# An antibody Fv against elongation factor P

The starting design is an antibody Fv that sits against a helical stretch and nearby loops of elongation factor P from asterids, possibly a single domain of that protein. All structures and effects on binding here come from a prediction model, not from laboratory measurement.

Target sequence: MEPDTYSQLEVPRHLFGESLVYLQDDMKVTVQLYDERPMSVSIPNRVTCTVAEAAQALKGSGPTPYKKVLLDNGLTVQVPAHIFAGDKIIVSTSDNSYVGRA

Starting design: VH: EVQLQESGPGLVQPSQSLSITCTVSGFSPSIGFLHWVRQSPGKGLEWLGVIIPLSIKSYNAAFISRLSISKDNSKSQVFFKMNSLQTNDTAIYFCVRRLGPYVPFKYWGQGTLVTVSA VL: DVLMTQTPLSLPVSLGDQASISCRSSQTLLDSDGDNYLEWYLQKPGQSPKLLIYKASNLKSGVPDRFSGSGSGTDFTLKISRVEAADLGVYYCFQDNDISPTFGGGTKLEIK

This is the structural model for those sequences.
């Protein structure tokens, strides 16, 4: 028996706003209710994401400690140059920033 | 490599239910945005619905009364069920992946033809 | 729902011709970030749709530069400067306002 079959709360996806990109199954989310209806949601401040594509080095650029990469959830973040496709990283969900390797 | 493959019944009689399974590989449905789109001669492409992580779902309003999308992460499968089929539901049905909410549809299944005929 | 209206529905051409396809939306697709969230897809016979253009004017990697997209707000155009046999098929515009994604009705590009 699935553990949440009869107690599931239907949460409209628009309540997540920009946080929608971070969602993962089994993630703990906080839902504020009014009259048993979802009114707002919040997600954890830090989420582990996987890098899908790493940016190539830019021609003519000087030394740059950070580069843009695409995560497998569609988000683009700046990361240190040693981060490559397939790497797992920790992202701050409040400002969409790289925190560290996972 | 990301791959999606639909498996459906081919022929369905009017008033019956349609069930299609999308088997995915190269990613987990636990993080994927999995959409259903159909193509019919009369209406071209129509967006039908999506399932995203936490099993949150959105459906095209014209289909919400008869459409259900679900998934099983352990089998890497997404399920499409539509009740009360009529002949104008004859279409090619696609499962489609977007990387996230604001990026284009990148990965399409090959589609499965469903014919609704008495 | 955002209504997406494409014209023409059928566009017969000779190889080498310029082609132009229009898409109009019932609501603005211009976001507060200054980008127009409109996509163009090509579906060739027997194939799944493939992305050509995103954000109205950006070509997907690998799409030939004879394709171009333009427009803003509610009025958008896809142009092909010299049609090749590989360009034949049905073109769809698409928007996703994160509430009710919709496709245009399609434009069939075909040989005269």

Numbering runs sequentially along each chain, not by an antibody scheme. Binder residues are marked VH or VL, and all others belong to the target.

Target D25 is surrounded: VH S30, L54 and N73 hydrogen-bond to it, and VH K71 forms a salt bridge. VH F33, I52 and P101 gather around target L20, while VL D98 pairs with target R13. Each round is compared with the working design, the best so far.

## CDR-H2 and the neighbouring loops

Round 1 tries VH L54Y. The leucine lies against target Q24, D25, M27 and V29, with a backbone hydrogen bond to D25. From what the model says, the mutation likely diminishes binding severely. No reliable pose emerges, so it is only an inference that the ring is too large for this spot.

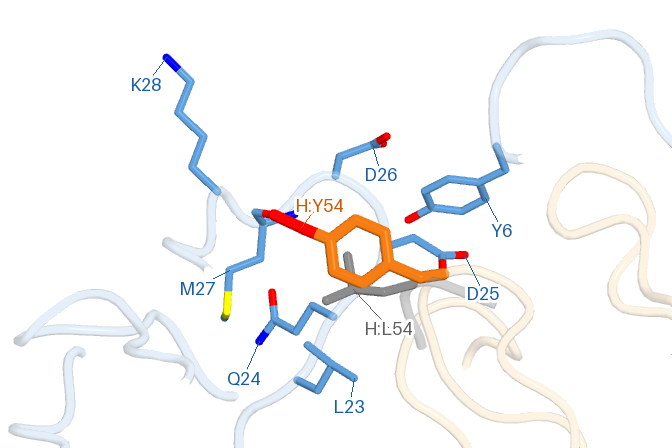
VH L54Y near target L23, Q24, D25 and M27, with the old side chain gray, the new one orange and target residues blue. Dashes in these pictures mark polar contacts in a single prediction; the discussion ignores those that don't recur across predictions.

Round 2 combines VH F33A/G100D/Y102L. The phenylalanine rests on target L20, while the glycine grazes N73 and the tyrosine G17. Binding is predicted to be preserved. The alanine and leucine make no stable contact, and the aspartate only brushes V21 and N73. New packing by VH V50, I52 and P53 may compensate; the mutations are not kept.

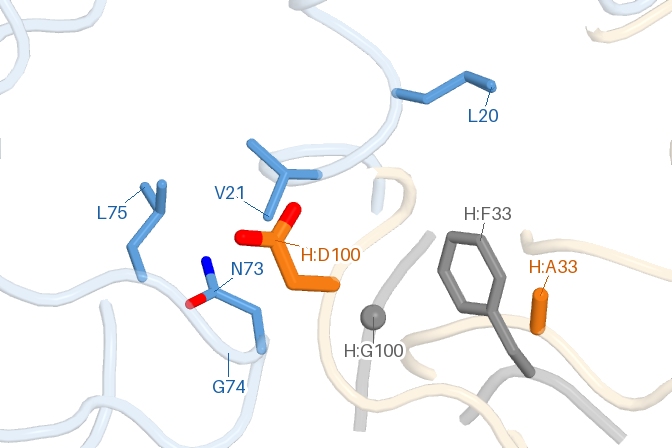
VH G100D/F33A with target L20, V21, N73 and G74.

Round 3 joins VH S30I/F33L with VL D98R, at positions touching target D25, L20 and R13 respectively. My read of the prediction: probably no real difference. VH I30 leaves D25, VH L33 still meets L20, and VL R98 lies against H14. The lost polar bonds seem dispensable or offset by new packing, and the starting design stays.

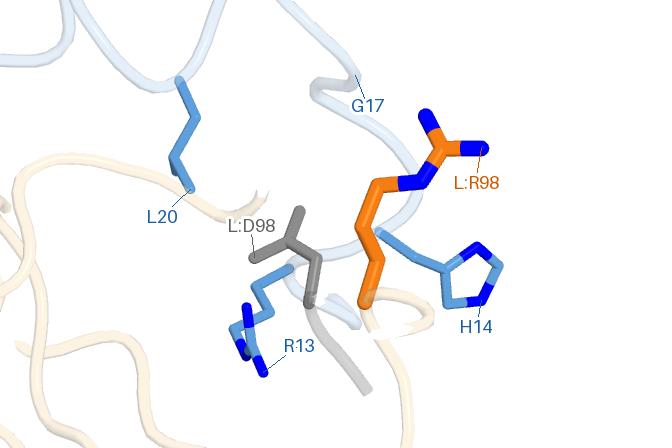
VL D98R beside target R13 and H14.

Round 4 tests VH I31R, replacing an isoleucine that contacts target Q24 and D72. The model suggests no effect on binding. The arginine hydrogen-bonds to Q24 but leaves D72, plausibly an even trade, and is not adopted.

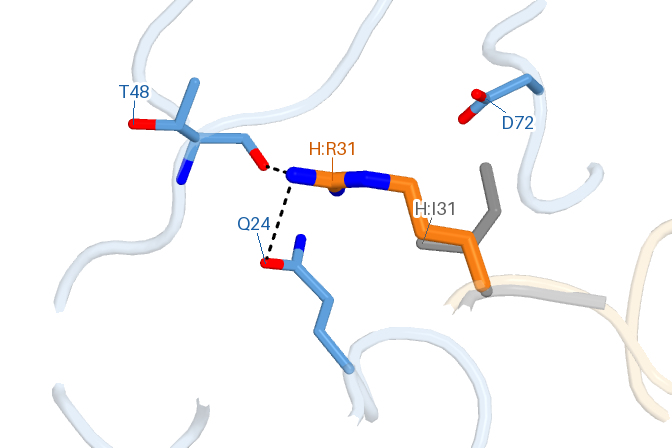
VH I31R with target Q24, T48 and D72.

## Around target R13 and G17

Round 5 brings together VH S58D/Y102R and VL D31Y. The serine and tyrosine only skim target R13 and G17, and the aspartate has no settled partner. Predicted binding is greatly improved, and all three mutations enter the working design.

VH D58 now forms a salt bridge with target R13, although VL D98 loses its hydrogen bond there. VH R102 forms another with target E18, which VL Y31 also hydrogen-bonds to and leans on. Complementing these charges probably explains the gain, but no single mutation can be credited.

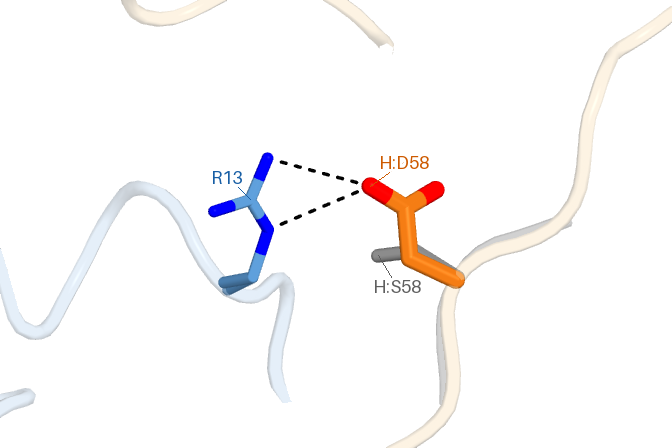
VH S58D beside target R13.

## The target loop at Q24

Round 6 makes VH P53Y, where the proline nestles against target L23 and Q24. My read of the model: probably a loss in affinity, so the proline stays. The tyrosine keeps both contacts and adds D25, but the backbone bond from VH S30 to D25 disappears, as does a salt bridge from VH K106 to target E53. The larger ring may shift how the Fv sits.

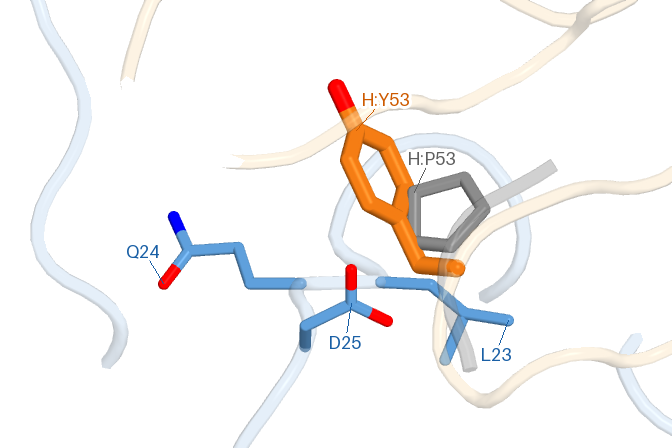
VH P53Y with target L23, Q24 and D25.

Round 7 repeats VH I31R, with the isoleucine now touching only target Q24. From what the model says, binding is likely unchanged, and the isoleucine remains. The arginine again hydrogen-bonds to Q24, perhaps gaining little over the bonds both groups could make with water.

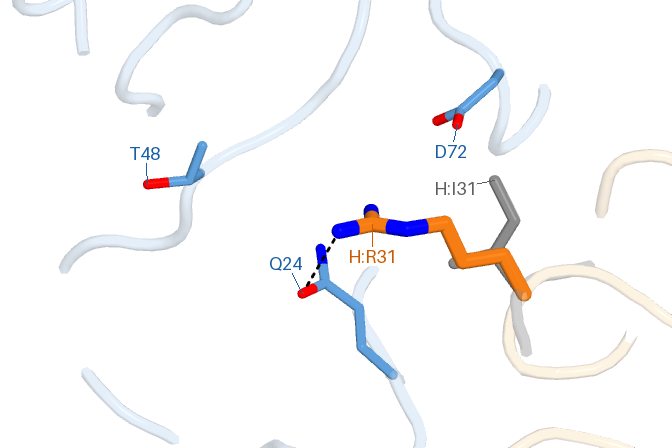
VH I31R near target Q24 and D72.

## CDR-H3, CDR-H2 and the face around target L20

Round 8 introduces VH L99K/P101R/R102E. The leucine covers target D72, N73 and G74, the proline meets L20 and V21, and the arginine pairs with E18. Modelled binding is impaired, and the set is dropped. VH K99 hydrogen-bonds to the backbone of target N73, but the other two find no lasting partner, and VL Y31 loses its bond to E18. Lost nonpolar packing and an acid placed near E18 could both contribute.

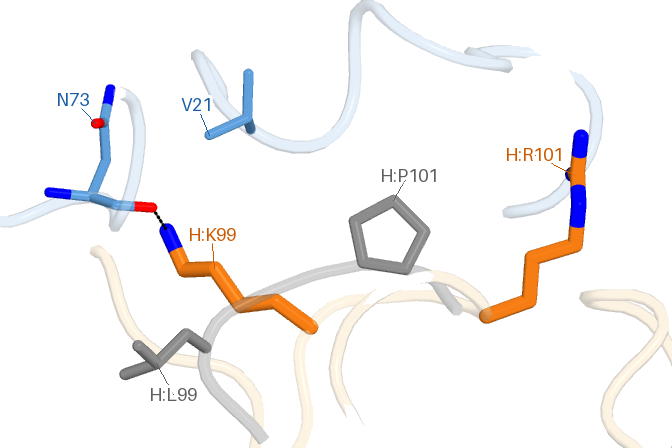
VH L99K/P101R near target V21 and N73, with the old binder overlaid on the new pose.

Round 9 pairs VH I52Y/L54A with VL D98Y. The isoleucine touches target L20, the leucine contacts L23, D25 and V29, and the aspartate now has no stable contact. I read the prediction as a large loss in affinity, so none is kept.

VH Y52 retains L20 and hydrogen-bonds to R13, while VL Y98 stays unengaged. VH A54 keeps the backbone bond to D25 and touches Y6 and L23, but no longer reaches V29. Together with round 1, this suggests that leucine's size matters, though the other mutations may share the blame.

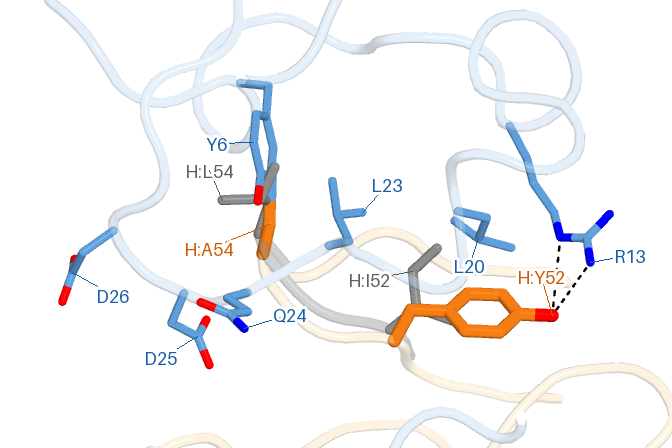
VH L54A/I52Y among target Y6, R13, L20, L23 and D25.

## The target loop at D72 and adjoining contacts

Round 10 tries VH G100L, at a glycine that grazes target N73. The model indicates that this likely diminishes binding, and the glycine stays. The leucine reaches V21 and G74, but VH P101 loses its hold on V21. A bulky side chain may displace its neighbour, whereas the smaller aspartate was tolerated within round 2's combination.

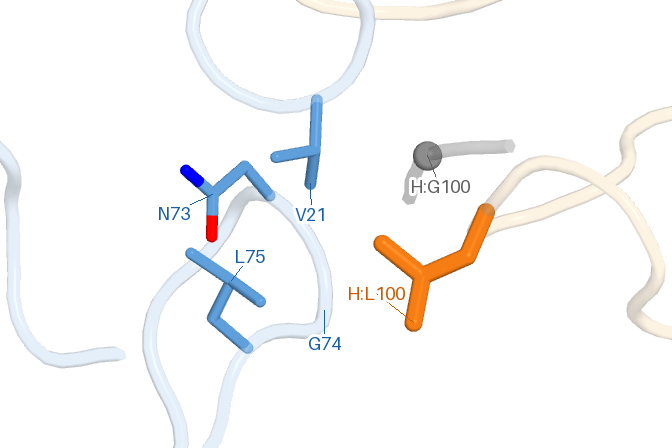
VH G100L with target V21, N73 and G74.

Round 11 tests VH G32N, at a glycine without a consistent target contact. Binding is predicted to improve, and the mutation is carried forward. The asparagine hydrogen-bonds to the backbone of target D72, a likely source of the gain, since a short amide suits exposed loop backbone. The bridge from VH K106 to target E53 is lost here too, so it appears inessential.

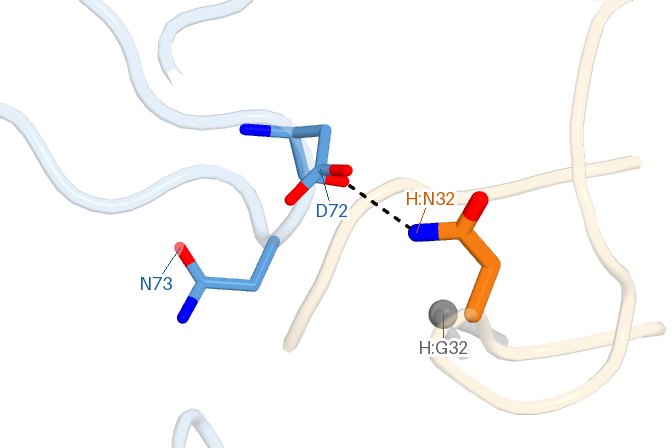
VH G32N beside target D72 and N73.

Round 12 makes VH P101K, replacing the proline that rests on target L20 and V21. My read of the computed result: probably a steep loss in affinity, so it is discarded. The lysine keeps V21 and forms a salt bridge with E18, but leaves L20, and VL Y31 loses its hydrogen bond to E18. It seems to give up hydrophobic cover to compete for an acid that already has partners.

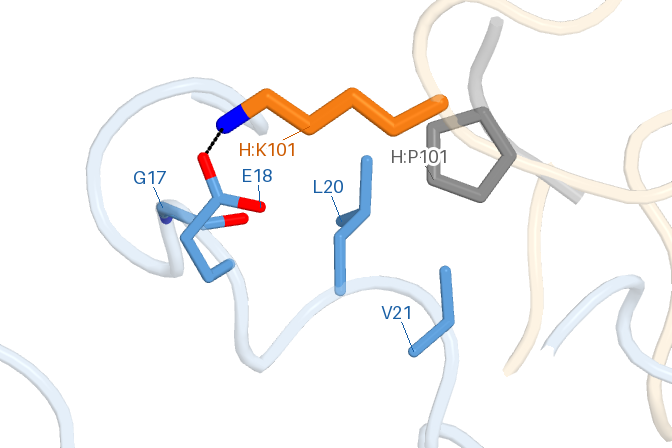
VH P101K with target E18, L20 and V21.

## CDR-L3 and the base of CDR-H3

Round 13 changes a different proline, one with no stable target contact, through VL P101G. According to the model, this likely has no effect on binding, and it is not retained. The glycine is equally unengaged. Elsewhere, VH F33 and I52 release target L20 while VL D98 picks it up, among shifts that apparently balance.

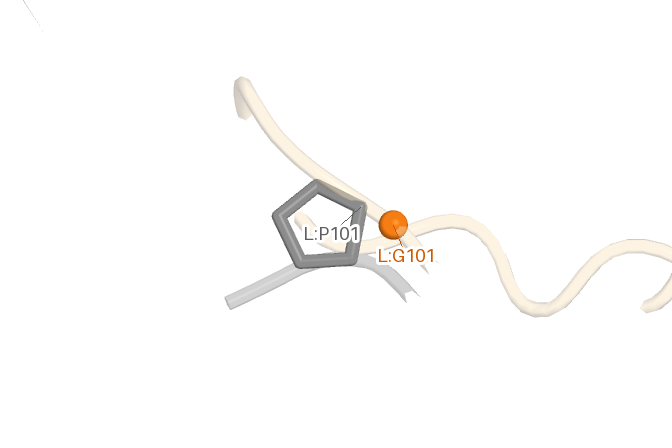
VL P101G, with no target residue near enough to draw.

Round 14 tries VH R98Q, where the arginine has no regular partner on the target. Computed binding is improved, and the glutamine joins the working design. It makes no steady contact either, while VH I52 loses target L20 and VH L99 loses target N73. The contacts do not explain this gain.

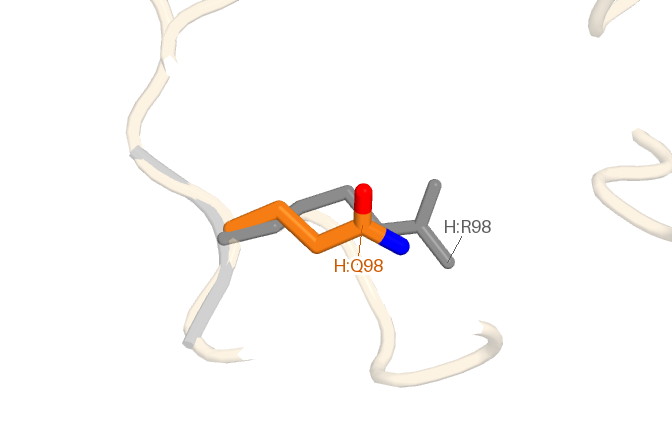
VH R98Q, with no target residue within drawing range.

Round 15 tests VH L99T, at a leucine lying against target G74. My read of the prediction: probably a loss in affinity, so the leucine remains. The threonine hydrogen-bonds to the backbone of target D72, but VH N32 loses its own bond there and VH I31 its packing. As with lysine in round 8, a polar group seems a poor exchange for the G74 contact.

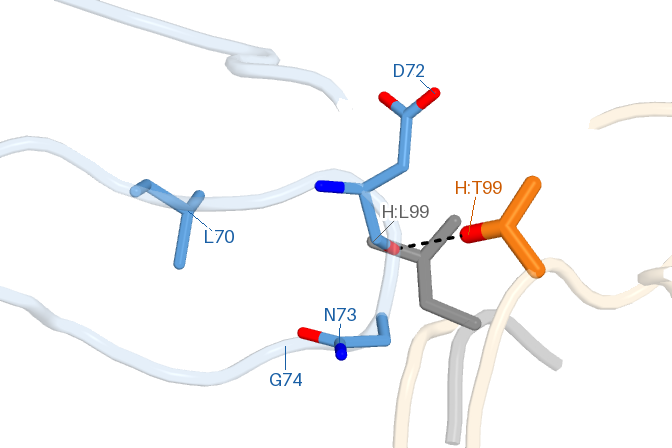
VH L99T with target L70, D72, N73 and G74.

## Around target F16 and D25

Round 16 combines VH P53G/I56V/R102H. The proline contacts target L23 and Q24, the isoleucine meets F16, and the arginine pairs with E18. From what the model says, the set likely diminishes binding, and it is left behind. The valine touches R13, F16 and L23, but the glycine only skims the loop and the histidine lets go of E18. Losing the salt bridge and the proline's packing plausibly outweighs the additions.

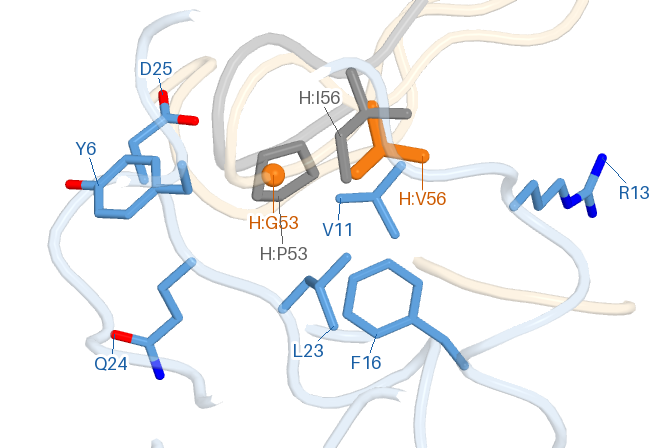
VH I56V/P53G with target R13, F16, L23 and Q24.

Round 17 makes VH S30K, where the serine lies against target D25 and bonds to it backbone to backbone. Binding is expected to be preserved, and the serine stays. The lysine keeps both interactions and adds a salt bridge to D26, perhaps too exposed to solvent to add much.

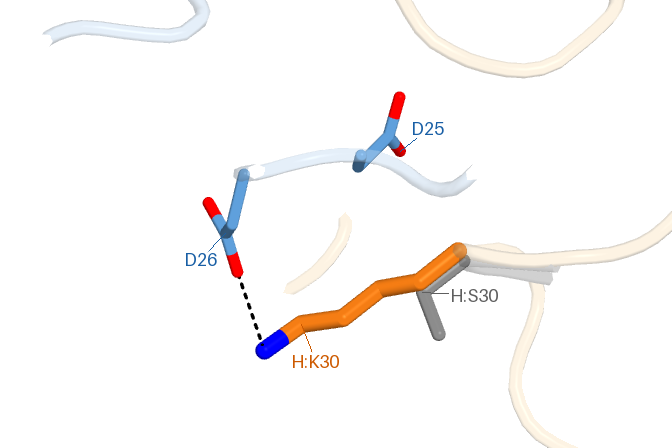
VH S30K beside target D25 and D26.

## The interface as a whole

The best design is the one from round 14, carrying VH G32N/S58D/R98Q/Y102R and VL D31Y. It is predicted to bind far better than the start, and its interface is modelled with confidence.

Final design: VH: EVQLQESGPGLVQPSQSLSITCTVSGFSPSINFLHWVRQSPGKGLEWLGVIIPLSIKDYNAAFISRLSISKDNSKSQVFFKMNSLQTNDTAIYFCVRQLGPRVPFKYWGQGTLVTVSA VL: DVLMTQTPLSLPVSLGDQASISCRSSQTLLYSDGDNYLEWYLQKPGQSPKLLIYKASNLKSGVPDRFSGSGSGTDFTLKISRVEAADLGVYYCFQDNDISPTFGGGTKLEIK

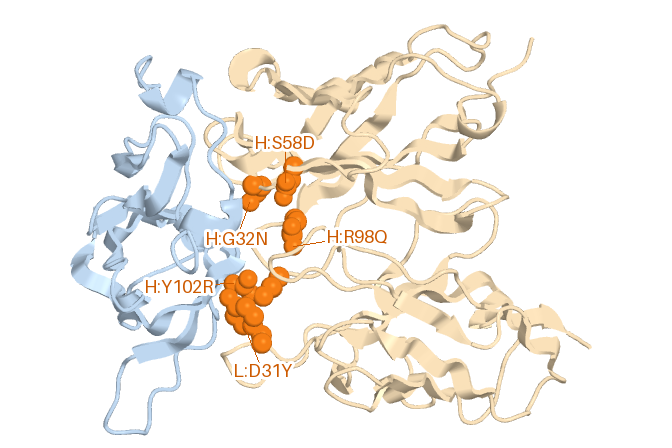
The whole final complex, with the target pale blue, the binder pale orange and side chains that differ from the start as orange spheres.

The predictions favor a closely fitted nonpolar centre: leucine at VH 54 against target L23, M27 and V29, proline at VH 53 against L23 and Q24, proline at VH 101 over L20 and V21, and leucine at VH 99 on G74.

Around it, they favor matched polar partners. An acid at VH 58 serves target R13, while arginine at VH 102 and tyrosine at VL 31 serve E18, a trio whose benefit is shown only as a set. A small amide at VH 32 reaches the D72 backbone, and VH S30, L54, K71 and N73 hold target D25. Glutamine is preferred to arginine at VH 98, for no visible reason.

They argue against aromatic bulk at VH 53 or 54, leucine at VH 100, and polar or charged replacements at VH 99 and 101. Combined mutations also caution against shrinking VH 53 or 54 or giving up VH R102. Extra polar bonds from VH 30 or 31 bring no predicted benefit, and a new contact tends to cost more than it gains when it displaces a neighbour from the same target residue.